# Side-chain changes in a minibinder against a Gluconobacter DUF1876 protein

The target was a DUF1876 domain-containing protein from Gluconobacter.

Target sequence: MADEWKLKEDGNLDISSLTGFRTVVIQDGAVVLQVKAATAPEHFPAGDKLEQFSLSPQTAAELGRDLLDAAEILLQKPKGEMH

Starting binder sequence: QATLEEVLREEFGSSFWSEEEQRAFFRLFERAREFVRGEEAEGVPSPVPEGVENAEERVIYLFLHYIFWLILQTSDPEKKARLREIYDALQALL

In silico complex, binder last:
Amino acid sequence: MADEWKLKEDGNLDISSLTGFRTVVIQDGAVVLQVKAATAPEHFPAGDKLEQFSLSPQTAAELGRDLLDAAEILLQKPKGEMH
Amino acid sequence: QATLEEVLREEFGSSFWSEEEQRAFFRLFERAREFVRGEEAEGVPSPVPEGVENAEERVIYLFLHYIFWLILQTSDPEKKARLREIYDALQALL
Repeated sequence: MADEWKLKEDGNLDISSLTGFRTVVIQDGAVVLQVKAATAPEHFPAGDKLEQFSLSPQTAAELGRDLLDAAEILLQKPKGEMH
Repeated sequence: QATLEEVLREEFGSSFWSEEEQRAFFRLFERAREFVRGEEAEGVPSPVPEGVENAEERVIYLFLHYIFWLILQTSDPEKKARLREIYDALQALL
């Protein structure tokens, strides 16, 4: 069940807006990813939620590649196709 | 030539949106401008892409980010479609 998407009571995805991020390399080979998010419109764009995650170097590399691949799919769409 | 403020007033000031929704959009505009001028200028992380240095363009990118977030949260197909049109109108200013 850990791979299910979180939903709100109305059936829409329960999504926060990611408003900031940064990484820190920790001595001994870990990466810490800090993210900042807005959980509601009144908190945008500054954000009201802070989360921090430890990543192995392999996990950090994989996440970065997946995000880049996903972004490239959307950024290469022909104009007007989505809008 | 349309300006950011003109696009926002035309699109978000429309009677399509409730008065409450209109006020929320215009308060966001004020907050976005303040954020770009203040916190971003002081180095606070931002969802705006690196390399965008023009303040008005940075505000436009904040609105594009916000609109896409709203589209994901909105179940009403007419509101989704209208938000996509607004997204296009704002993107055309870049």

Every structure and every effect on binding reported here came from computation rather than experiment.

## 1. V44W and Q73K

With V44W and Q73K applied to the starting design, predicted binding was enhanced, and the variant became the incumbent. In a binder loop, Val44 had made no lasting contact, whereas Trp44 lay against target Gly20, Phe21, Arg22, Gln34, Lys36 and Leu50. Neighbouring binder Pro45 also gained contact with Phe21. On helix 3, Gln73 had hydrogen-bonded to target Lys8 and, through its backbone, to Asn12; Lys73 instead put a positive charge near Lys8. The broad indole on the target's strands was the likelier source of the gain, although neither change was tested alone.

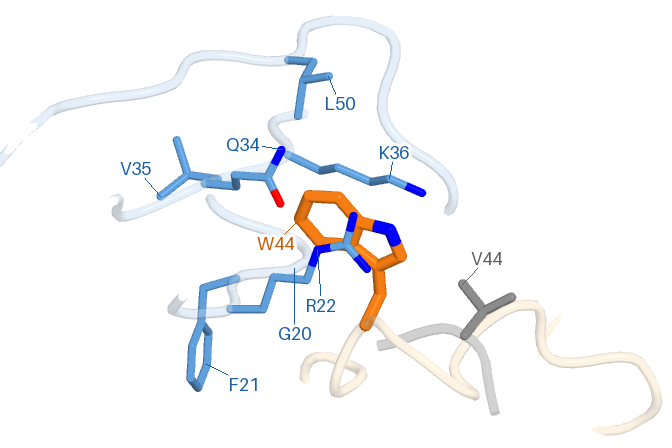
V44W beside target Gly20, Phe21, Arg22, Gln34, Val35, Lys36 and Leu50, with the old binder superposed on the new pose (old side chain gray, new orange, target blue). Each close-up shows one of several predicted models, with close polar atoms joined by dashes; a bond that most other predictions lack is treated as absent in the text.

## 2. F35P and D88L

The F35P/D88L mutant was expected to bind far less avidly than the incumbent and was discarded. It could not be placed reliably on the target. Binder Phe35 had covered target Pro45 and Ala46, while Asp88, on helix 4, had no persistent partner. Proline plausibly both removed that aromatic cover and disturbed helix 2, though D88L may have contributed.

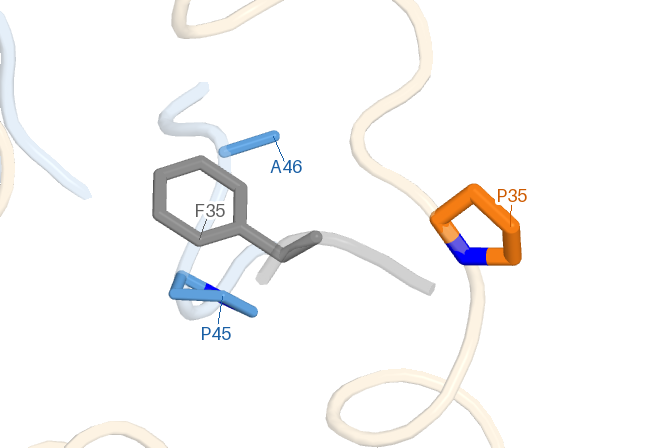
F35P near target Pro45 and Ala46, with the variant superposed on the earlier pose.

## 3. P47R and Q91F

Versus the incumbent, the P47R/Q91F variant was predicted to be the weaker binder and was not kept. Binder Pro47 had rested on target Thr19, but Arg47 lay on Phe21, and binder Trp44 and Pro45 both lost contact with that ring. Binder Ser75 also lost a hydrogen bond to target Asn12. On helix 4, Phe91 leaned on target Lys79, which Gln91 had only grazed. Replacing the rigid proline may have rearranged the loop at a cost this contact could not repay.

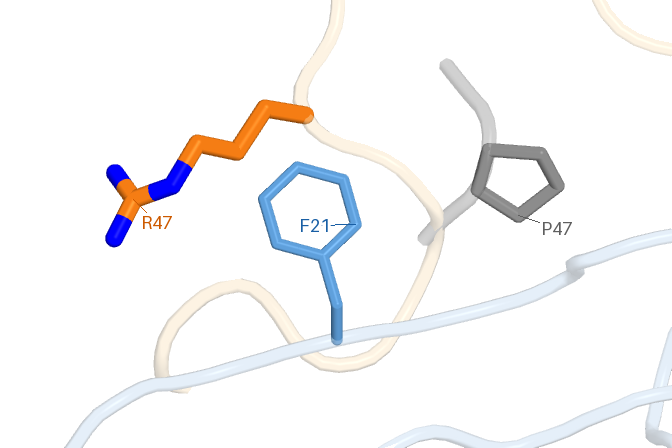
P47R beside target Phe21, with the old binder superposed on the new pose.

## 4. K73H and D88W

Once the binder acquired K73H and D88W, the modelled complex was less stable, so neither was retained. His73 replaced the like-charge pairing with target Lys8 by packing and a hydrogen bond, and its backbone bonded to target Asn12. However, binder Ser75 lost its own bond to Asn12, and Trp88 merely brushed target Met82. The contacts did not clearly account for the decline.

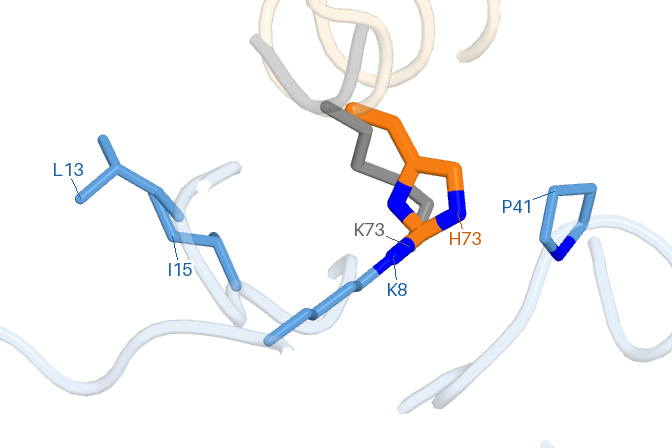
K73H among target Lys8, Leu13, Ile15 and Pro41.

## 5. L62M

With L62M applied, predicted binding was sharply reduced, and leucine was kept. Binder Leu62, on helix 3, had sat against target Phe44 and Pro45; the methionine variant had no dependable pose. Both side chains are hydrophobic, so the longer, more flexible methionine may have fitted less well than a branched one.

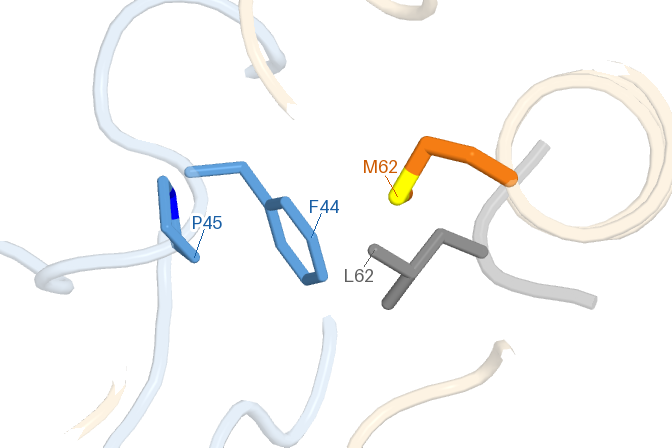
L62M beside target Phe44 and Pro45.

## 6. W69F

The W69F mutant was expected to bind less avidly than the incumbent and was rejected. Binder Trp69, on helix 3, had hydrogen-bonded to the backbone of target Ile15 and nestled among Ser16, Ser17, Ala38, Thr39, Ala40, Pro41 and Phe44. The variant's placement was uncertain, but phenylalanine is smaller and lacks the indole NH, so it presumably could neither fill the site nor supply the bond.

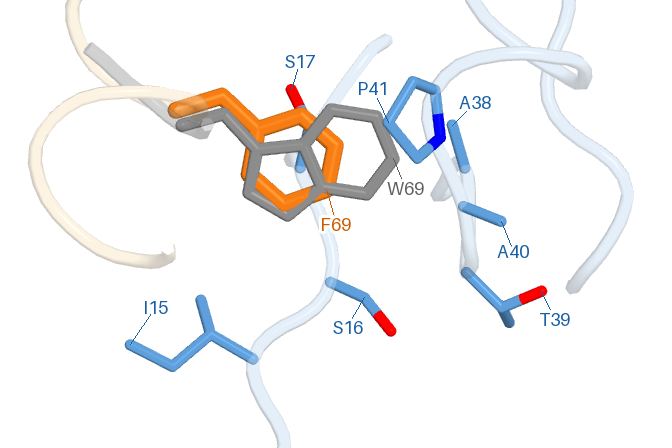
W69F among target Ile15, Ser16, Ser17, Ala38, Thr39, Ala40 and Pro41.

## 7. L28I and L62V

Versus the incumbent, the L28I/L62V variant was predicted to be about an equally good binder and did not replace it. Ile28, on helix 2, preserved the leucine's contact with target Phe44, and Val62 still reached target Phe44 and Pro45. Binder Arg31 added a hydrogen bond to the backbone of target Glu42. This apolar patch apparently tolerated other branched aliphatic side chains, at least in this combination.

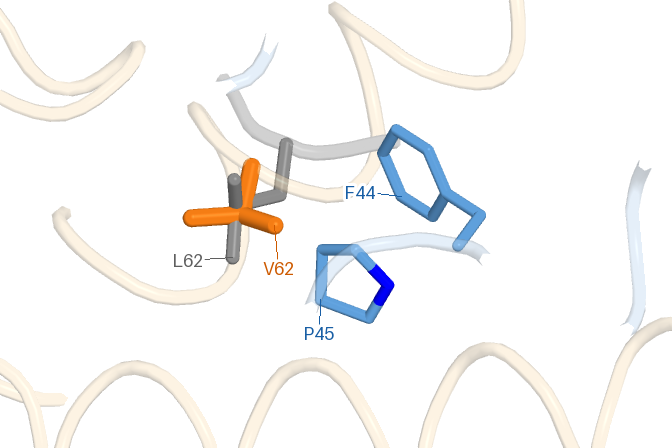
L62V beside target Phe44 and Pro45.

## 8. R31K and W69H

Given R31K and W69H, the complex was predicted to be far less stable, and both were dropped. No trustworthy pose emerged. Binder Arg31, on helix 2, had hydrogen-bonded to the backbone of target Pro41 and Phe44 and lain along Glu42. Lysine keeps the charge but not the guanidinium group that can span several acceptors, while histidine offers much less surface than Trp69. Either loss could have been responsible.

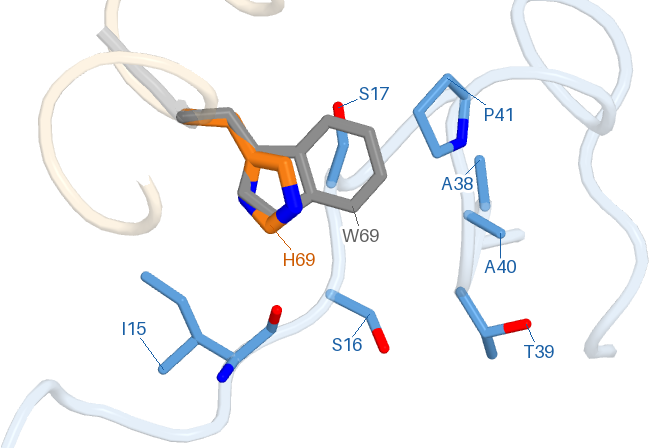
W69H among target Ile15, Ser16, Ser17, Ala38, Thr39, Ala40 and Pro41.

## 9. Y66L

With Y66L applied, computed binding was reduced, and tyrosine stayed. Binder Tyr66, on helix 3, had spanned target Pro41 and Phe44, but leucine reached only Phe44. Its neighbours shifted too: binder Leu28 moved from Phe44 to Pro41, His65 lost Phe44, and Arg31 exchanged its bond to the Pro41 backbone for one to that of target Glu42. The aromatic ring therefore seemed to organise the surrounding contacts.

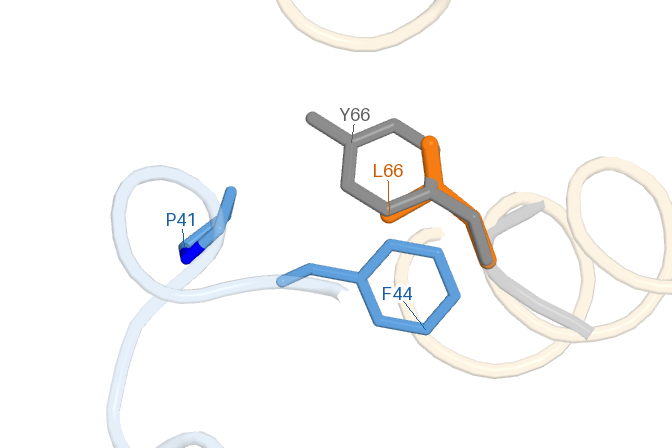
Y66L beside target Pro41 and Phe44.

## 10. P45F

The P45F mutant was expected to bind more avidly than the incumbent and took its place. Like the proline before it, binder Phe45 rested against target Phe21, but it also formed a backbone-to-backbone hydrogen bond with that residue. Proline has no amide hydrogen and restricts the main chain, so its removal may have let the loop pair with the target strand.

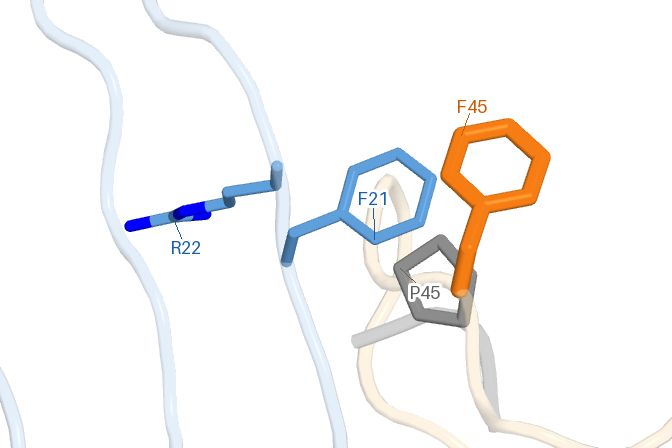
P45F beside target Phe21 and Arg22.

## 11. L70W

Versus the new incumbent, the L70W variant was predicted to be the weaker binder and was set aside. On helix 3, Trp70 pressed against target Pro41, which Leu70 had scarcely reached, but binder Leu62 lost contact with target Phe44. The extra bulk may have shifted the helix slightly on the target.

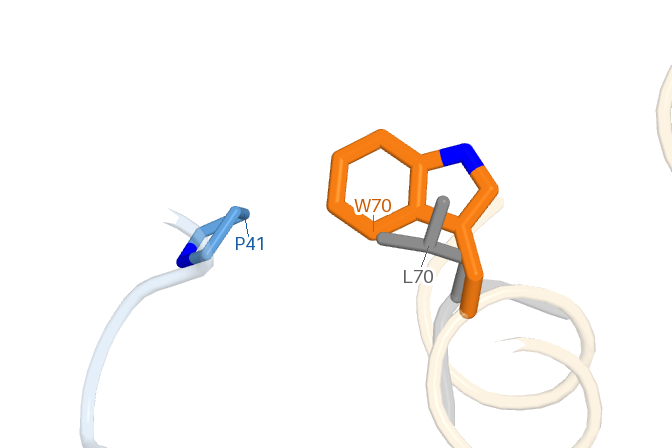
L70W beside target Pro41.

## 12. L62E

When the binder acquired L62E, the complex was predicted to be far less stable, and the change was rejected. No credible pose was obtained. Glutamate would place a charge where binder Leu62 had met the apolar rings of target Phe44 and Pro45, probably incurring a desolvation cost that those rings could not offset.

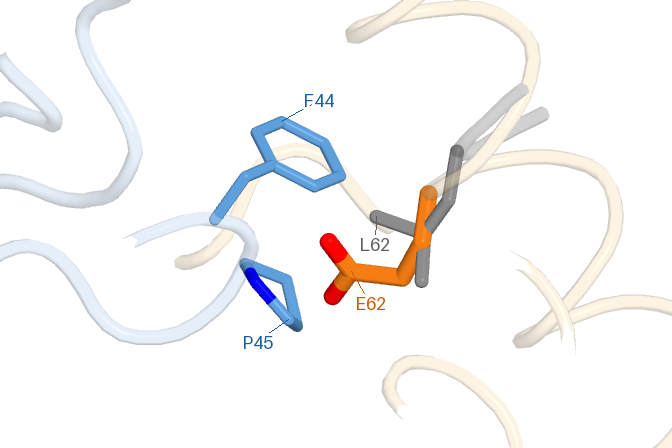
L62E beside target Phe44 and Pro45.

## 13. L62A and S75R

With L62A and S75R applied, predicted binding fell steeply, and neither was carried forward. The variant lacked a reliable pose. Alanine was probably too short to cover target Phe44 and Pro45, while arginine replaced the small binder loop residue whose hydrogen bond had engaged target Asn12. Their effects could not be separated.

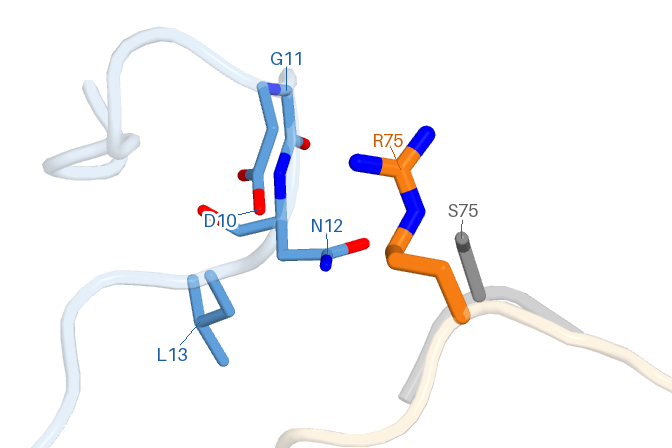
S75R near target Asp10, Gly11, Asn12 and Leu13, with the variant superposed on the earlier pose.

## 14. S46G and Y66L

The S46G/Y66L mutant was expected to bind far less avidly than the incumbent and was discarded. Leu66 again lost target Pro41, and binder Leu28 again moved there from target Phe44, while binder Arg31 gained a bond to the target Glu42 backbone. Ser46 had only skimmed target Thr19 and Gly20; glycine did likewise and also grazed Phe21. The drop exceeded that for Y66L alone, perhaps because glycine loosened the binder loop, although the incumbent had also changed in between.

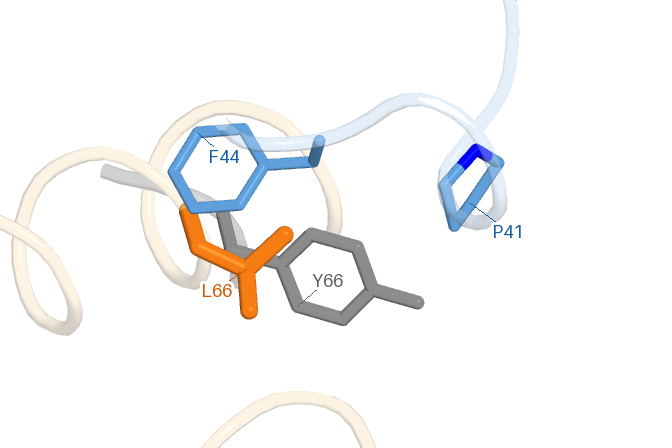
Y66L beside target Pro41 and Phe44.

## 15. L62A and Y66V

Versus the incumbent, the L62A/Y66V variant was predicted to be much the weaker binder and was not kept. Its position on the target was unresolved. Shortening both helix 3 side chains presumably stripped much of the cover from target Pro41, Phe44 and Pro45.

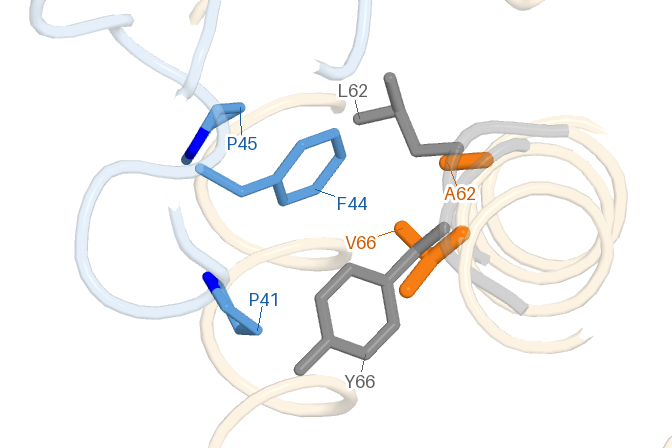
Y66V and L62A beside target Pro41, Phe44 and Pro45.

## 16. F35E and S75P

Given F35E and S75P, the complex was predicted to be far less stable, and the incumbent stood. Again no convincing pose was found. Glutamate replaced the binder's aromatic cover on target Pro45 and Ala46 with a charge, and proline lacked the hydrogen-bond donors with which Ser75 could engage target Asn12. Both were plausible liabilities, but neither was isolated.

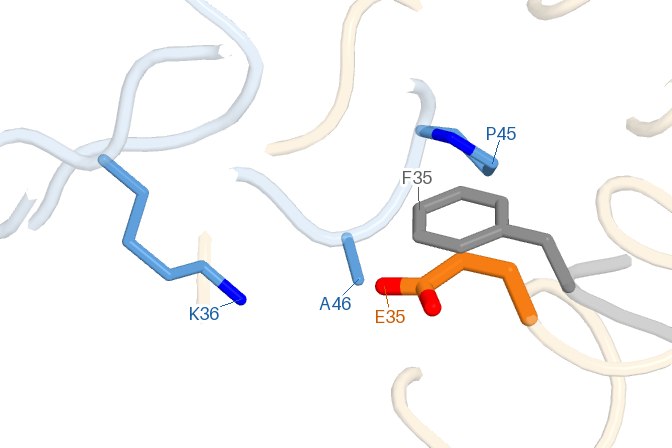
F35E near target Lys36, Pro45 and Ala46.

## 17. F45R and H65Q

With F45R and H65Q applied, predicted binding was enhanced, and the variant became the incumbent. Binder Arg45 kept both the backbone bond and the packing with target Phe21, suggesting that the position needed no aromatic ring. On helix 3, Gln65 reproduced the histidine's hydrogen bonds to target Ser17 and the Leu18 backbone, as well as its contact with Phe44. Elsewhere, binder Trp44 extended to target Val35 and binder Gln91 settled against target Lys79. These additions hinted at a closer overall fit, which could not be assigned to either change.

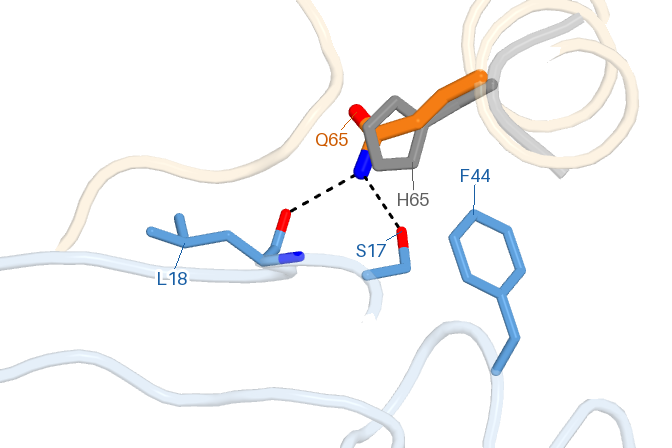
H65Q beside target Ser17, Leu18 and Phe44.

## 18. A24R and L62M

The A24R/L62M mutant was expected to bind less avidly than the incumbent and was rejected. Binder position 24, on helix 2, had no lasting target contact as either alanine or arginine. Met62 touched target Phe44 and Pro45, whereas Leu62 by then touched only Pro45. The contacts thus did not explain the decline, but its direction agreed with the earlier methionine trial.

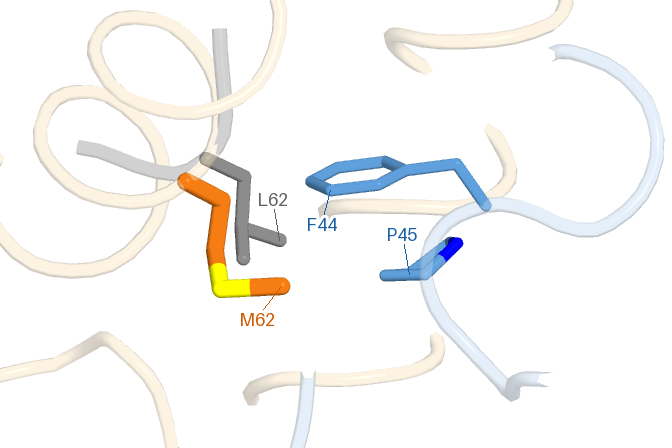
L62M beside target Phe44 and Pro45.

## The final design and what the target wants

The best design was that of trial 17, which differed from the start by V44W, P45R, H65Q and Q73K. It had a confidently modelled interface and was predicted to bind far better than the starting design.

Final binder sequence: QATLEEVLREEFGSSFWSEEEQRAFFRLFERAREFVRGEEAEGWRSPVPEGVENAEERVIYLFLQYIFWLILKTSDPEKKARLREIYDALQALL

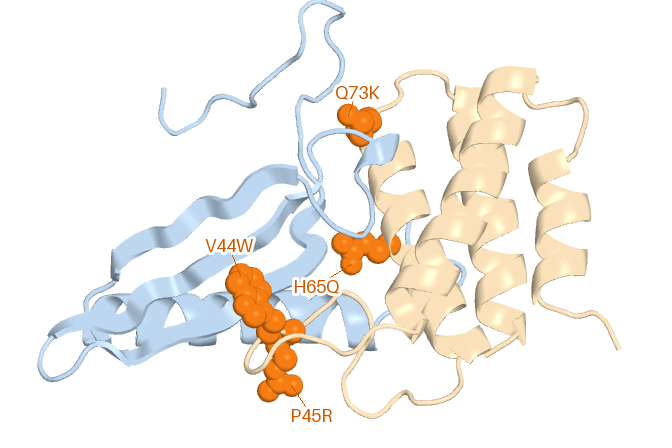
The final complex, with the target pale blue, the binder pale orange and side chains differing from the start shown as orange spheres.

The predictions favored close, largely apolar cover of the target from Pro41 to Ala46. On the binder, this meant aromatic residues at 35 and 66, branched aliphatic ones at 28 and 62, and Arg31 bonding to the target backbone. Beside this patch, they favored binder Trp69, which combined broad packing with a bond to the target Ile15 backbone, and a polar residue at 65, glutamine in the best design, to engage target Ser17 and Leu18.

Along the target strands, the predictions favored tryptophan at binder position 44, a non-proline residue at 45 able to pair with the target Phe21 backbone, and retention of Ser46 and Pro47. At the margins, binder Ser75 bonded to target Asn12, and binder Phe68, Arg84, Tyr87 and Gln91 met the target's tail at Lys79, Met82 and His83, though none of these was changed alone. Binder Lys73 was carried along without evidence that it helped.

The predictions disfavored methionine or glutamate at binder position 62, smaller residues at 66 and 69, and tryptophan at 70. Variants with alanine at 62, or with proline or a charge at 35 or 75, also fared poorly, always alongside a second change. A new contact was not enough in itself, as several variants that gained one lost established contacts elsewhere and were predicted to bind less well.